The target is the cyclin-dependent kinases regulatory subunit of Caenorhabditis briggsae. Its site is a sheet surface rich in tyrosine and histidine, bordered by loops carrying acidic side chains.

Target sequence: MTTGSNDFYYSNKYEDDEYEYRHVHVTKDVAKLIPKNRLMSETEWRSLGIQQSPGWIHYMIHGPERHVLLFRRPLPNAQKTVRGGGGTSAVGVR

The starting design is an 87-residue minibinder: SENVVIEVSEKREGERVPKGLSIRDPDGDVILRIFINQTPKGVTAALEPLGVSPARVRRLVLAAIRRFRRRPRLRRALEAVYARLLQ

Computed backbone of the complex, before any changes:
């Protein structure tokens, strides 16, 4: 499947106890299309030709090298902690 | 001391620490990238050396620590990176 046909670099993954991370180097021409002051949605970065599995969140643009996009996604165990207080705040302590 | 230029990502609204550094030699070529992530439980980093030895990577991280000594949160994150390089 050919999508975008760009010579991008996809880094190895790295992780902490909550997320795994990766960064992608897009080409300089594609970098011109990246919003300067906001993060991109999945639809947006896929439209640039970035191909990776679902769940990756663009969480940072690296300003010194704007072609370097940083992605993270929750680890399976970490998803248990992302439900937020709304659900757990209704649980009384007995 | 290293003869380099150290550039950091601009802090985004609500963030406490820039999460990326690019270190350039005097010719302007990037020789090391550092991406730092902090959670309540700790600090992780990805380092991409470009043609530099592990010993020089350690010196470059020390240079960054020195450069940002007056930015305590960034300095502490870089110190955590340095400590992991010693493992």
């Amino acid at each position: 499947m050919t999508t975008g046909s760009n010579d991008f670099y996809y880094s190895n993954k790295y992780e902490d106890d909550e997320y795994e991370y990766r960064h992608v180097h897009v080409t300089k021409d594609v970098a011109k299309l990246i919003p300067k002051n906001r993060l991109m949605s999945e639809t947006e970065w896929r439209s640039l030709g970035i191909q990776q599995s679902p769940g990756w969140i663009h969480y940072m643009i690296h300003g010194p090298e704007r072609h370097v996009l940083l992605f993270r996604r929750p680890l399976p165990n970490a998803q248990k902690t992302v439900r937020g207080g709304g659900g757990t705040s209704a649980v009384g302590v007995r | 001391s290293e003869n380099v230029v150290i550039e950091v990502s601009e802090k985004r609204e609500g963030e406490r620490v820039p999460k990326g550094l690019s270190i350039r030699d005097p010719d302007g070529d990037v020789i090391l990238r550092i991406f730092i992530n902090q959670t309540p439980k700790g600090v992780t980093a990805a380092l991409e050396p470009l043609g530099v030895s592990p010993a020089r990577v350690r010196r470059l991280v020390l240079a960054a620590i020195r450069r940002f000594r007056r930015r305590p949160r960034l300095r502490r994150a870089l110190e955590a990176v340095y400590a992991r390089l010693l493992q």

All structures and binding outcomes here are computed predictions, with no experiment behind them. Each mutant is made from, and compared with, the current lead, which is initially the starting design. Residues belong to the binder unless marked as the target's.

Problem: What does Ser22His/Phe35Gln do to predicted affinity for the target?

Solution: It lowers it sharply. In the current lead, Ser22 on strand 2 hydrogen-bonds to target His62 and Glu65, while Phe35 on strand 3 rests against target His23, His62 and Leu70. The mutant cannot be placed reliably. Crowding at the serine's site and loss of aromatic packing are both plausible causes.

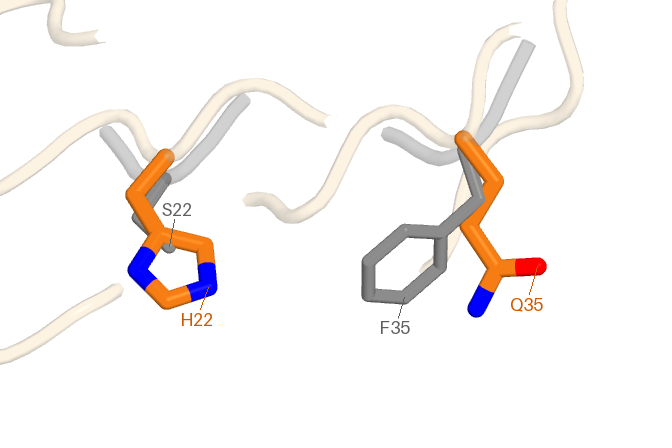
Ser22His/Phe35Gln, with old side chains gray and new ones orange; target residues, blue in close-ups, are too distant to draw here. Here and below, any dashes link polar atoms that lie close in one sampled model; the text follows the consensus of the predictions, so the two can differ.

Problem: Is Ser9Ala/Asn37Pro expected to be a stronger binder than the current lead, or a weaker one?

Solution: A weaker one. Alanine lacks the hydroxyl that lets Ser9, on strand 1, bond to target His62. Proline replaces a residue lying against target Tyr21 and may distort strand 3, though no dependable pose is available to check this.

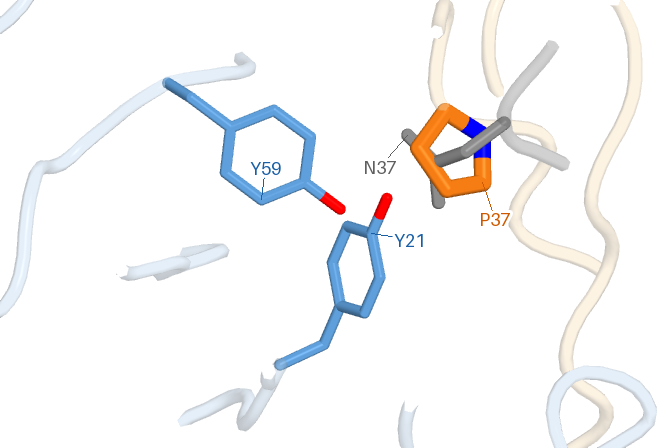
Asn37Pro with target Tyr21 and Tyr59.

Problem: Does Gly20Leu/Arg33Lys favour modelled binding or disfavour it?

Solution: It strongly disfavours it. Gly20 only grazes target Met60 and His62, while Arg33 forms a salt bridge with target Glu65. The mutant's placement is uncertain. Leucine may not fit, or lysine may keep the charge without matching arginine's reach.

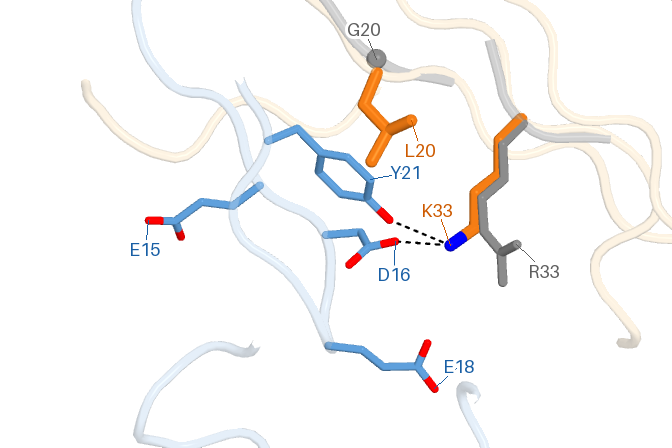
Gly20Leu/Arg33Lys with target Glu15, Asp16, Glu18 and Tyr21.

Problem: Does Val8Gln/Glu48Leu strengthen the binder's predicted hold on the target?

Solution: No, it becomes much weaker. Val8 merely brushes target Pro64, but Glu48 on strand 4 hydrogen-bonds to target His23, which a leucine side chain cannot do. That loss is a possible cause, although the mutant gives no trustworthy pose.

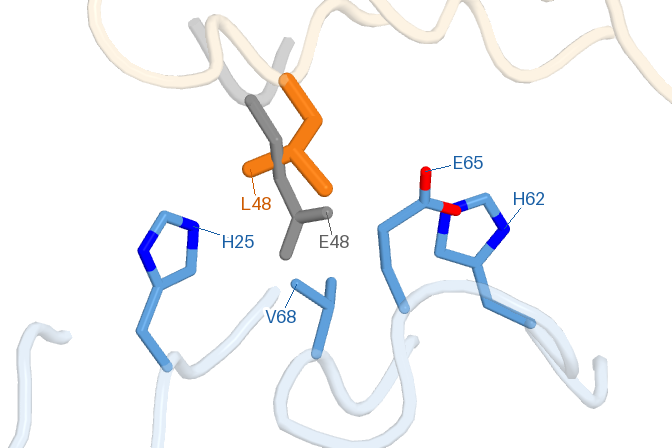
Glu48Leu with target His25, His62, Glu65 and Val68.

Problem: Which direction does computed binding move with Arg12Val?

Solution: Nowhere; it stays about flat. Arg12 on strand 1 bonds to the backbone of target Tyr59, whereas valine only skims target Met60 and Ile61. The bond seems dispensable, perhaps because new contacts, such as Glu15 against target Met60, compensate. The change is not kept.

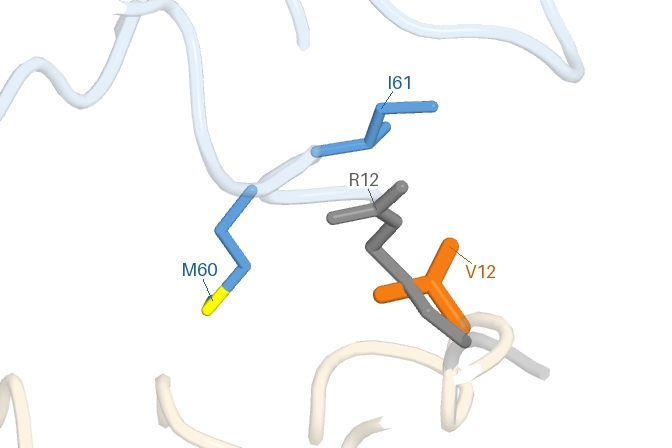
Arg12Val with target Met60 and Ile61.

Problem: Thr44Arg/Ala46Phe would impair recognition of the target. True?

Solution: True, according to the prediction. On strand 4, Thr44 lies against target Asp16 and Ala46 against target Tyr14. Arginine near an acid and phenylalanine near a tyrosine look sensible, yet no convincing pose emerges, and neither change can be singled out.

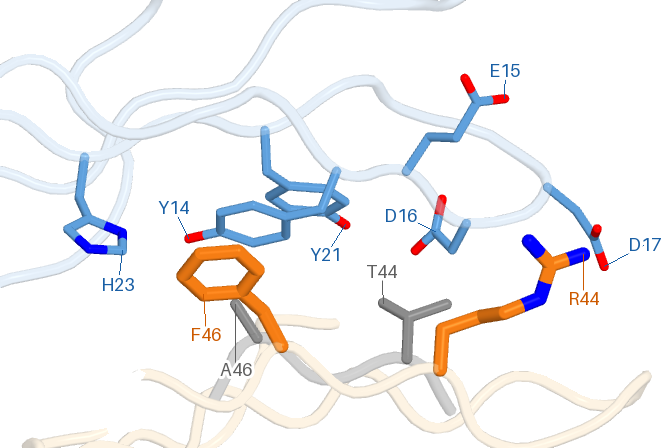
Thr44Arg/Ala46Phe with target Tyr14, Glu15, Asp16, Asp17, Tyr21 and His23.

Problem: What does Arg12Phe/Ser22His do to predicted affinity?

Solution: It lowers it greatly. The changes replace residues bonded to target Tyr59, His62 and Glu65, and the mutant has no settled placement. Since position 12 tolerates valine and both Ser22His mutants fare badly, suspicion falls on the histidine, without proof.

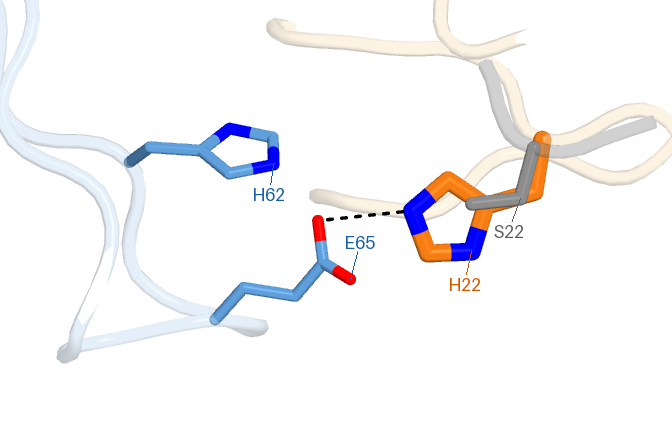
Ser22His with target His62 and Glu65.

Problem: Which better describes Pro54Arg/Arg84Gln, a stronger predicted binder than the current lead or a weaker one?

Solution: A far stronger one, and it becomes the current lead. Positions 54 and 84 lie in helices 1 and 2, and neither keeps contact with the target before or after. The binder shifts: Lys11 now bonds to the backbone of target Tyr59 and leans on target Met60, and Glu13 pairs with target Arg72. Thr39 and Lys41 lose some contacts with the target's acidic loop. Removing a helix proline might alter the fold, but the contacts do not reveal the cause.

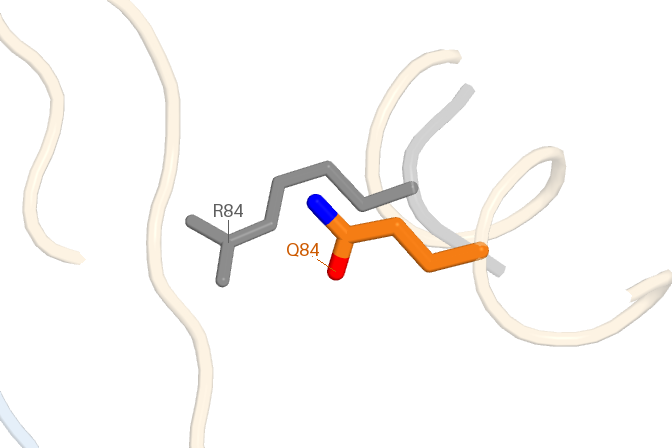
Arg84Gln, with no target residue near enough to draw.

Problem: Does Asn37Gln/Ala46Phe favour modelled binding or disfavour it?

Solution: It disfavours it heavily. Gln37 keeps target Tyr21 and reaches target Asp16, while Phe46 adds target His23 and Arg94 to the existing Tyr14 contact. Elsewhere, salt bridges vanish between Glu13 and target Arg72, and between Arg16 and target Asp16 and Glu18. Those losses may outweigh the added packing.

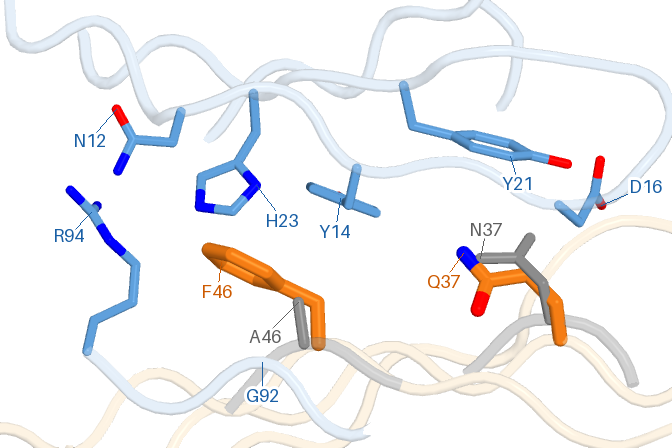
Asn37Gln/Ala46Phe with target residues including Tyr14, Asp16, Tyr21, His23 and Arg94.

Problem: Does Pro18Asn/Ala46Phe strengthen the predicted hold on the target?

Solution: Yes, and this mutant becomes the current lead. Pro18 on strand 2 sits against target Tyr59 and Met60; asparagine keeps the first contact and adds a hydrogen bond to target Tyr21. Phe46 spans target Tyr14 and His23, where alanine reaches only the tyrosine. An amide and a ring both plausibly suit this polar, aromatic surface, but their contributions cannot be separated.

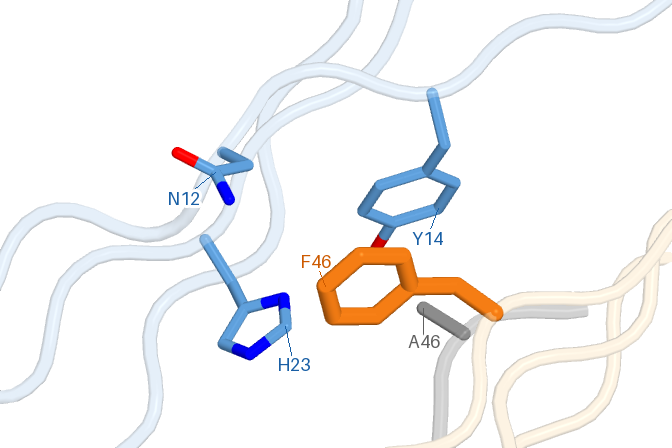
Ala46Phe with target Asn12, Tyr14 and His23.

Problem: Which way does computed binding move with Lys19Phe/Phe46Met?

Solution: It stays roughly level, and the current lead stands. Either residue at position 19 hardly meets target Met60. Met46 retains target Tyr14 and trades target His23 for Arg94, suggesting that a flexible hydrophobic chain can stand in for the ring.

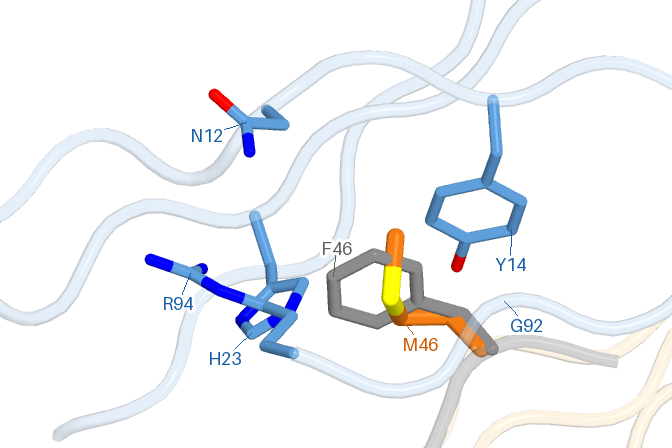
Phe46Met with target Asn12, Tyr14, His23, Gly92 and Arg94.

Problem: Lys41Arg would impair recognition of the target. True?

Solution: Not true; predicted recognition holds steady, and the change is not kept. This loop position still touches target Asp17, and arginine adds a salt bridge to it. It also sits near the positive charge of target Lys80, which may cancel the benefit.

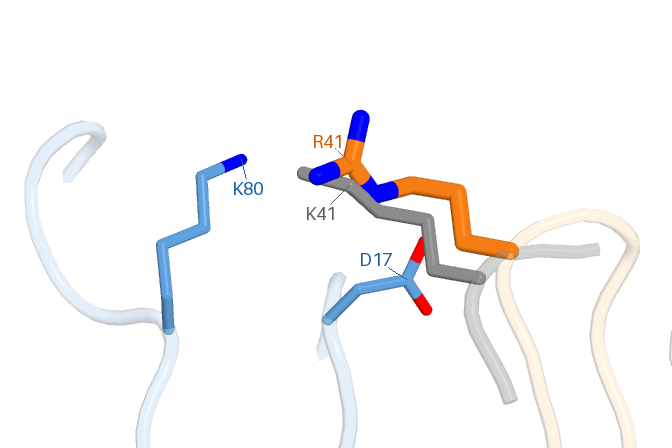
Lys41Arg with target Asp17 and Lys80.

Problem: What does Arg16Lys/Phe46Trp do to expected affinity?

Solution: It lowers it steeply. Arg16 on strand 2 forms salt bridges with target Asp16, Asp17 and Glu18, lies against target Tyr19 and bonds to target Tyr21. Lysine, lacking arginine's broad guanidinium group, keeps only the bridge to target Glu18. Trp46 stays on target Tyr14 but exchanges target His23 for Asn12 and Gly92, and Asn18 loses its bond to target Tyr21. Either change could contribute.

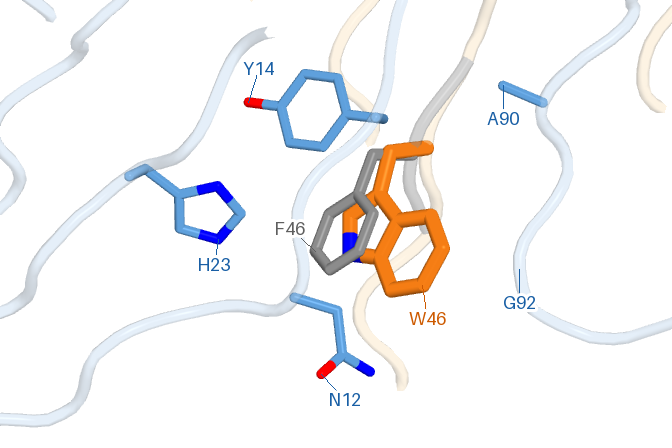
Phe46Trp with target Asn12, Tyr14, His23, Ala90 and Gly92.

Problem: Does Phe46Tyr favour modelled binding or disfavour it?

Solution: Neither, it seems, so phenylalanine stays. Tyrosine preserves the packing with target Tyr14 and His23, bonds to the backbone of target Asn12, and touches target Ser11 and Gly92. The extra bond may only repay the cost of taking a hydroxyl out of water.

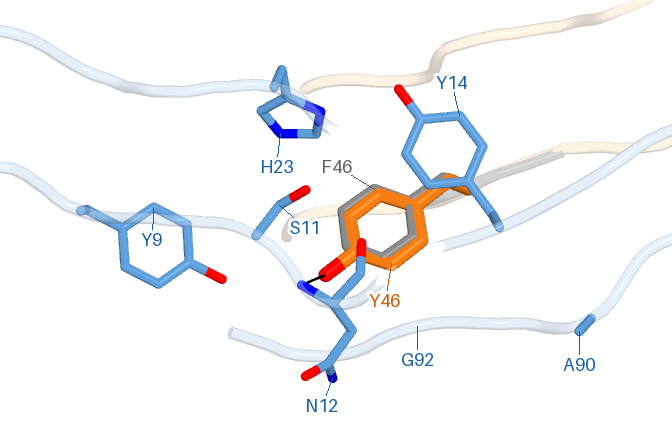
Phe46Tyr with target residues including Ser11, Asn12, Tyr14, His23 and Gly92.

Problem: Does Leu21Tyr/Val30His tighten the binder's predicted grip?

Solution: No, it loosens it considerably. Leu21 on strand 2 scarcely reaches target His62, and Val30, in a loop, rests on target Glu65. Larger, more polar rings might disturb the fold or this edge of the interface, but without a reliable pose the cause stays open.

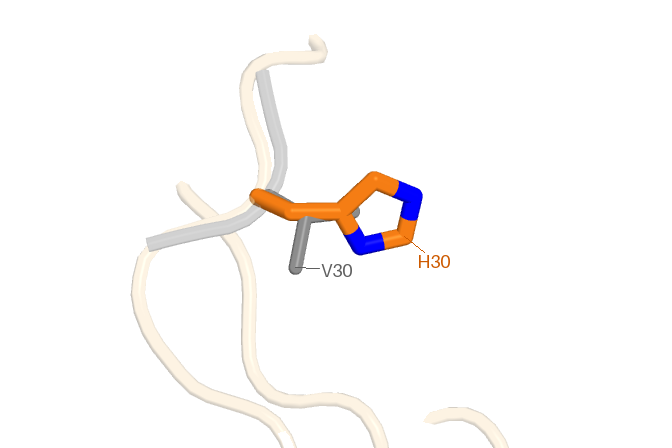
Val30His, with no target residue within drawing distance.

Problem: In which direction does Asn18Tyr/Ser22Trp move computed binding?

Solution: Far downward. Tyr18 keeps the bond to target Tyr21 and adds one to target Arg72, and Trp22 still bonds to target His62 and Glu65. However, tryptophan now presses on target His62 and Pro64, while Ser9 and Glu7 lose their contacts with those same residues. Its bulk may be displacing strand 1, though the tyrosine could also matter.

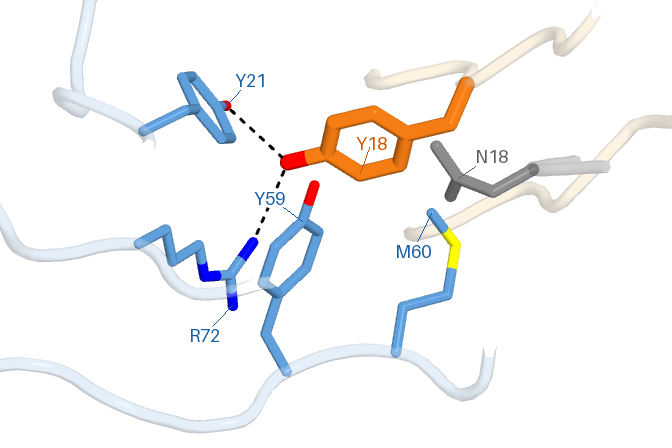
Asn18Tyr with target Tyr21, Tyr59, Met60 and Arg72.

Problem: Asn18Pro/Phe46Val would impair recognition of the target. True?

Solution: True; predicted recognition suffers badly. Proline gives up the bond to target Tyr21 and makes no lasting contact, while the shorter Val46 reaches target Tyr14 but not His23. The binder shifts, and Lys11 leaves target Tyr59. Loosening two attachment points at once may explain the drop.

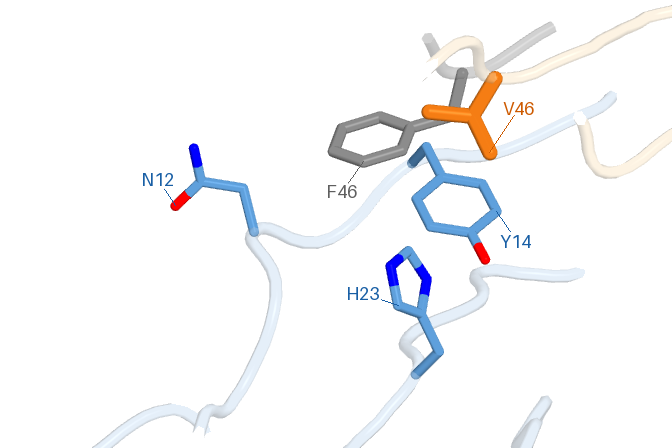
Phe46Val with target Asn12, Tyr14 and His23.

Problem: What does Asn37Gln do to predicted affinity?

Solution: It raises it slightly, and the change is kept. Longer by one methylene, glutamine retains target Asp16 and Tyr21 and also reaches target Tyr14, which may account for the small gain. Gln37 and Phe46 fare poorly together in the earlier mutant that has proline at position 18, so their value appears to depend on that position.

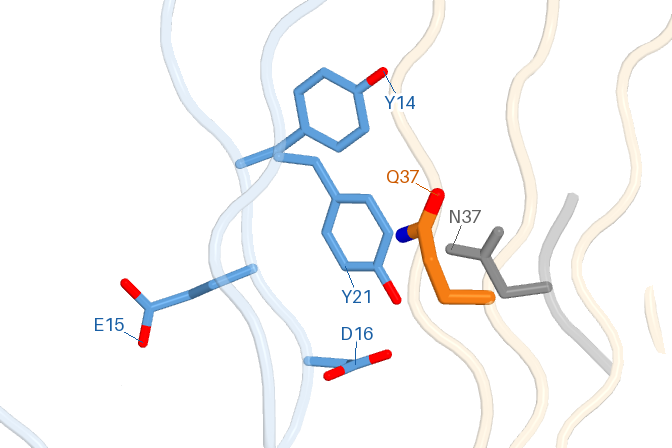
Asn37Gln with target Tyr14, Glu15, Asp16 and Tyr21.

The best design overall carries Pro18Asn/Asn37Gln/Ala46Phe/Pro54Arg/Arg84Gln. It has a confidently modelled interface and is predicted to bind far better than the start.

Final sequence: SENVVIEVSEKREGERVNKGLSIRDPDGDVILRIFIQQTPKGVTAFLEPLGVSRARVRRLVLAAIRRFRRRPRLRRALEAVYAQLLQ

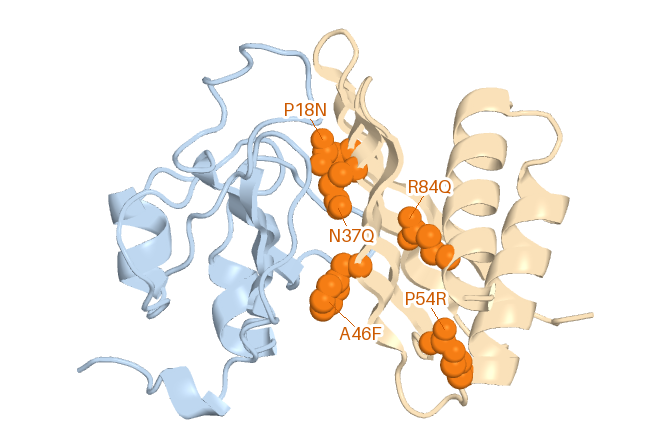
The final complex, with the target pale blue, the binder pale orange and side chains that differ from the start as orange spheres.

The predictions favour a binder that covers the target's aromatic patch and surrounds it with polar contacts. Phe35 and Phe46 both lie against target Tyr14 and His23. Position 46 also accepts tyrosine and apparently methionine, whereas the paired changes containing tryptophan or valine do poorly. Amides at positions 18 and 37 suit target Tyr21.

At the edges, the models favour Arg16 against the target's acidic run from Asp16 to Glu18, Arg33 against target Glu65, Glu13 against target Arg72, and Lys11 beside target Tyr59. Small hydroxyl side chains at positions 9 and 22 serve target His62, and Glu48 bonds to target His23. Arg54 and Gln84 are worth keeping as a pair, although they lie outside the interface.

The predictions argue against bulk at position 22, proline at strand positions 18 and 37, and lysine in place of Arg16 or Arg33, though these warnings rest on mutants with paired changes. Added contacts alone do not ensure better predicted binding, especially when existing salt bridges and hydrogen bonds are lost in exchange.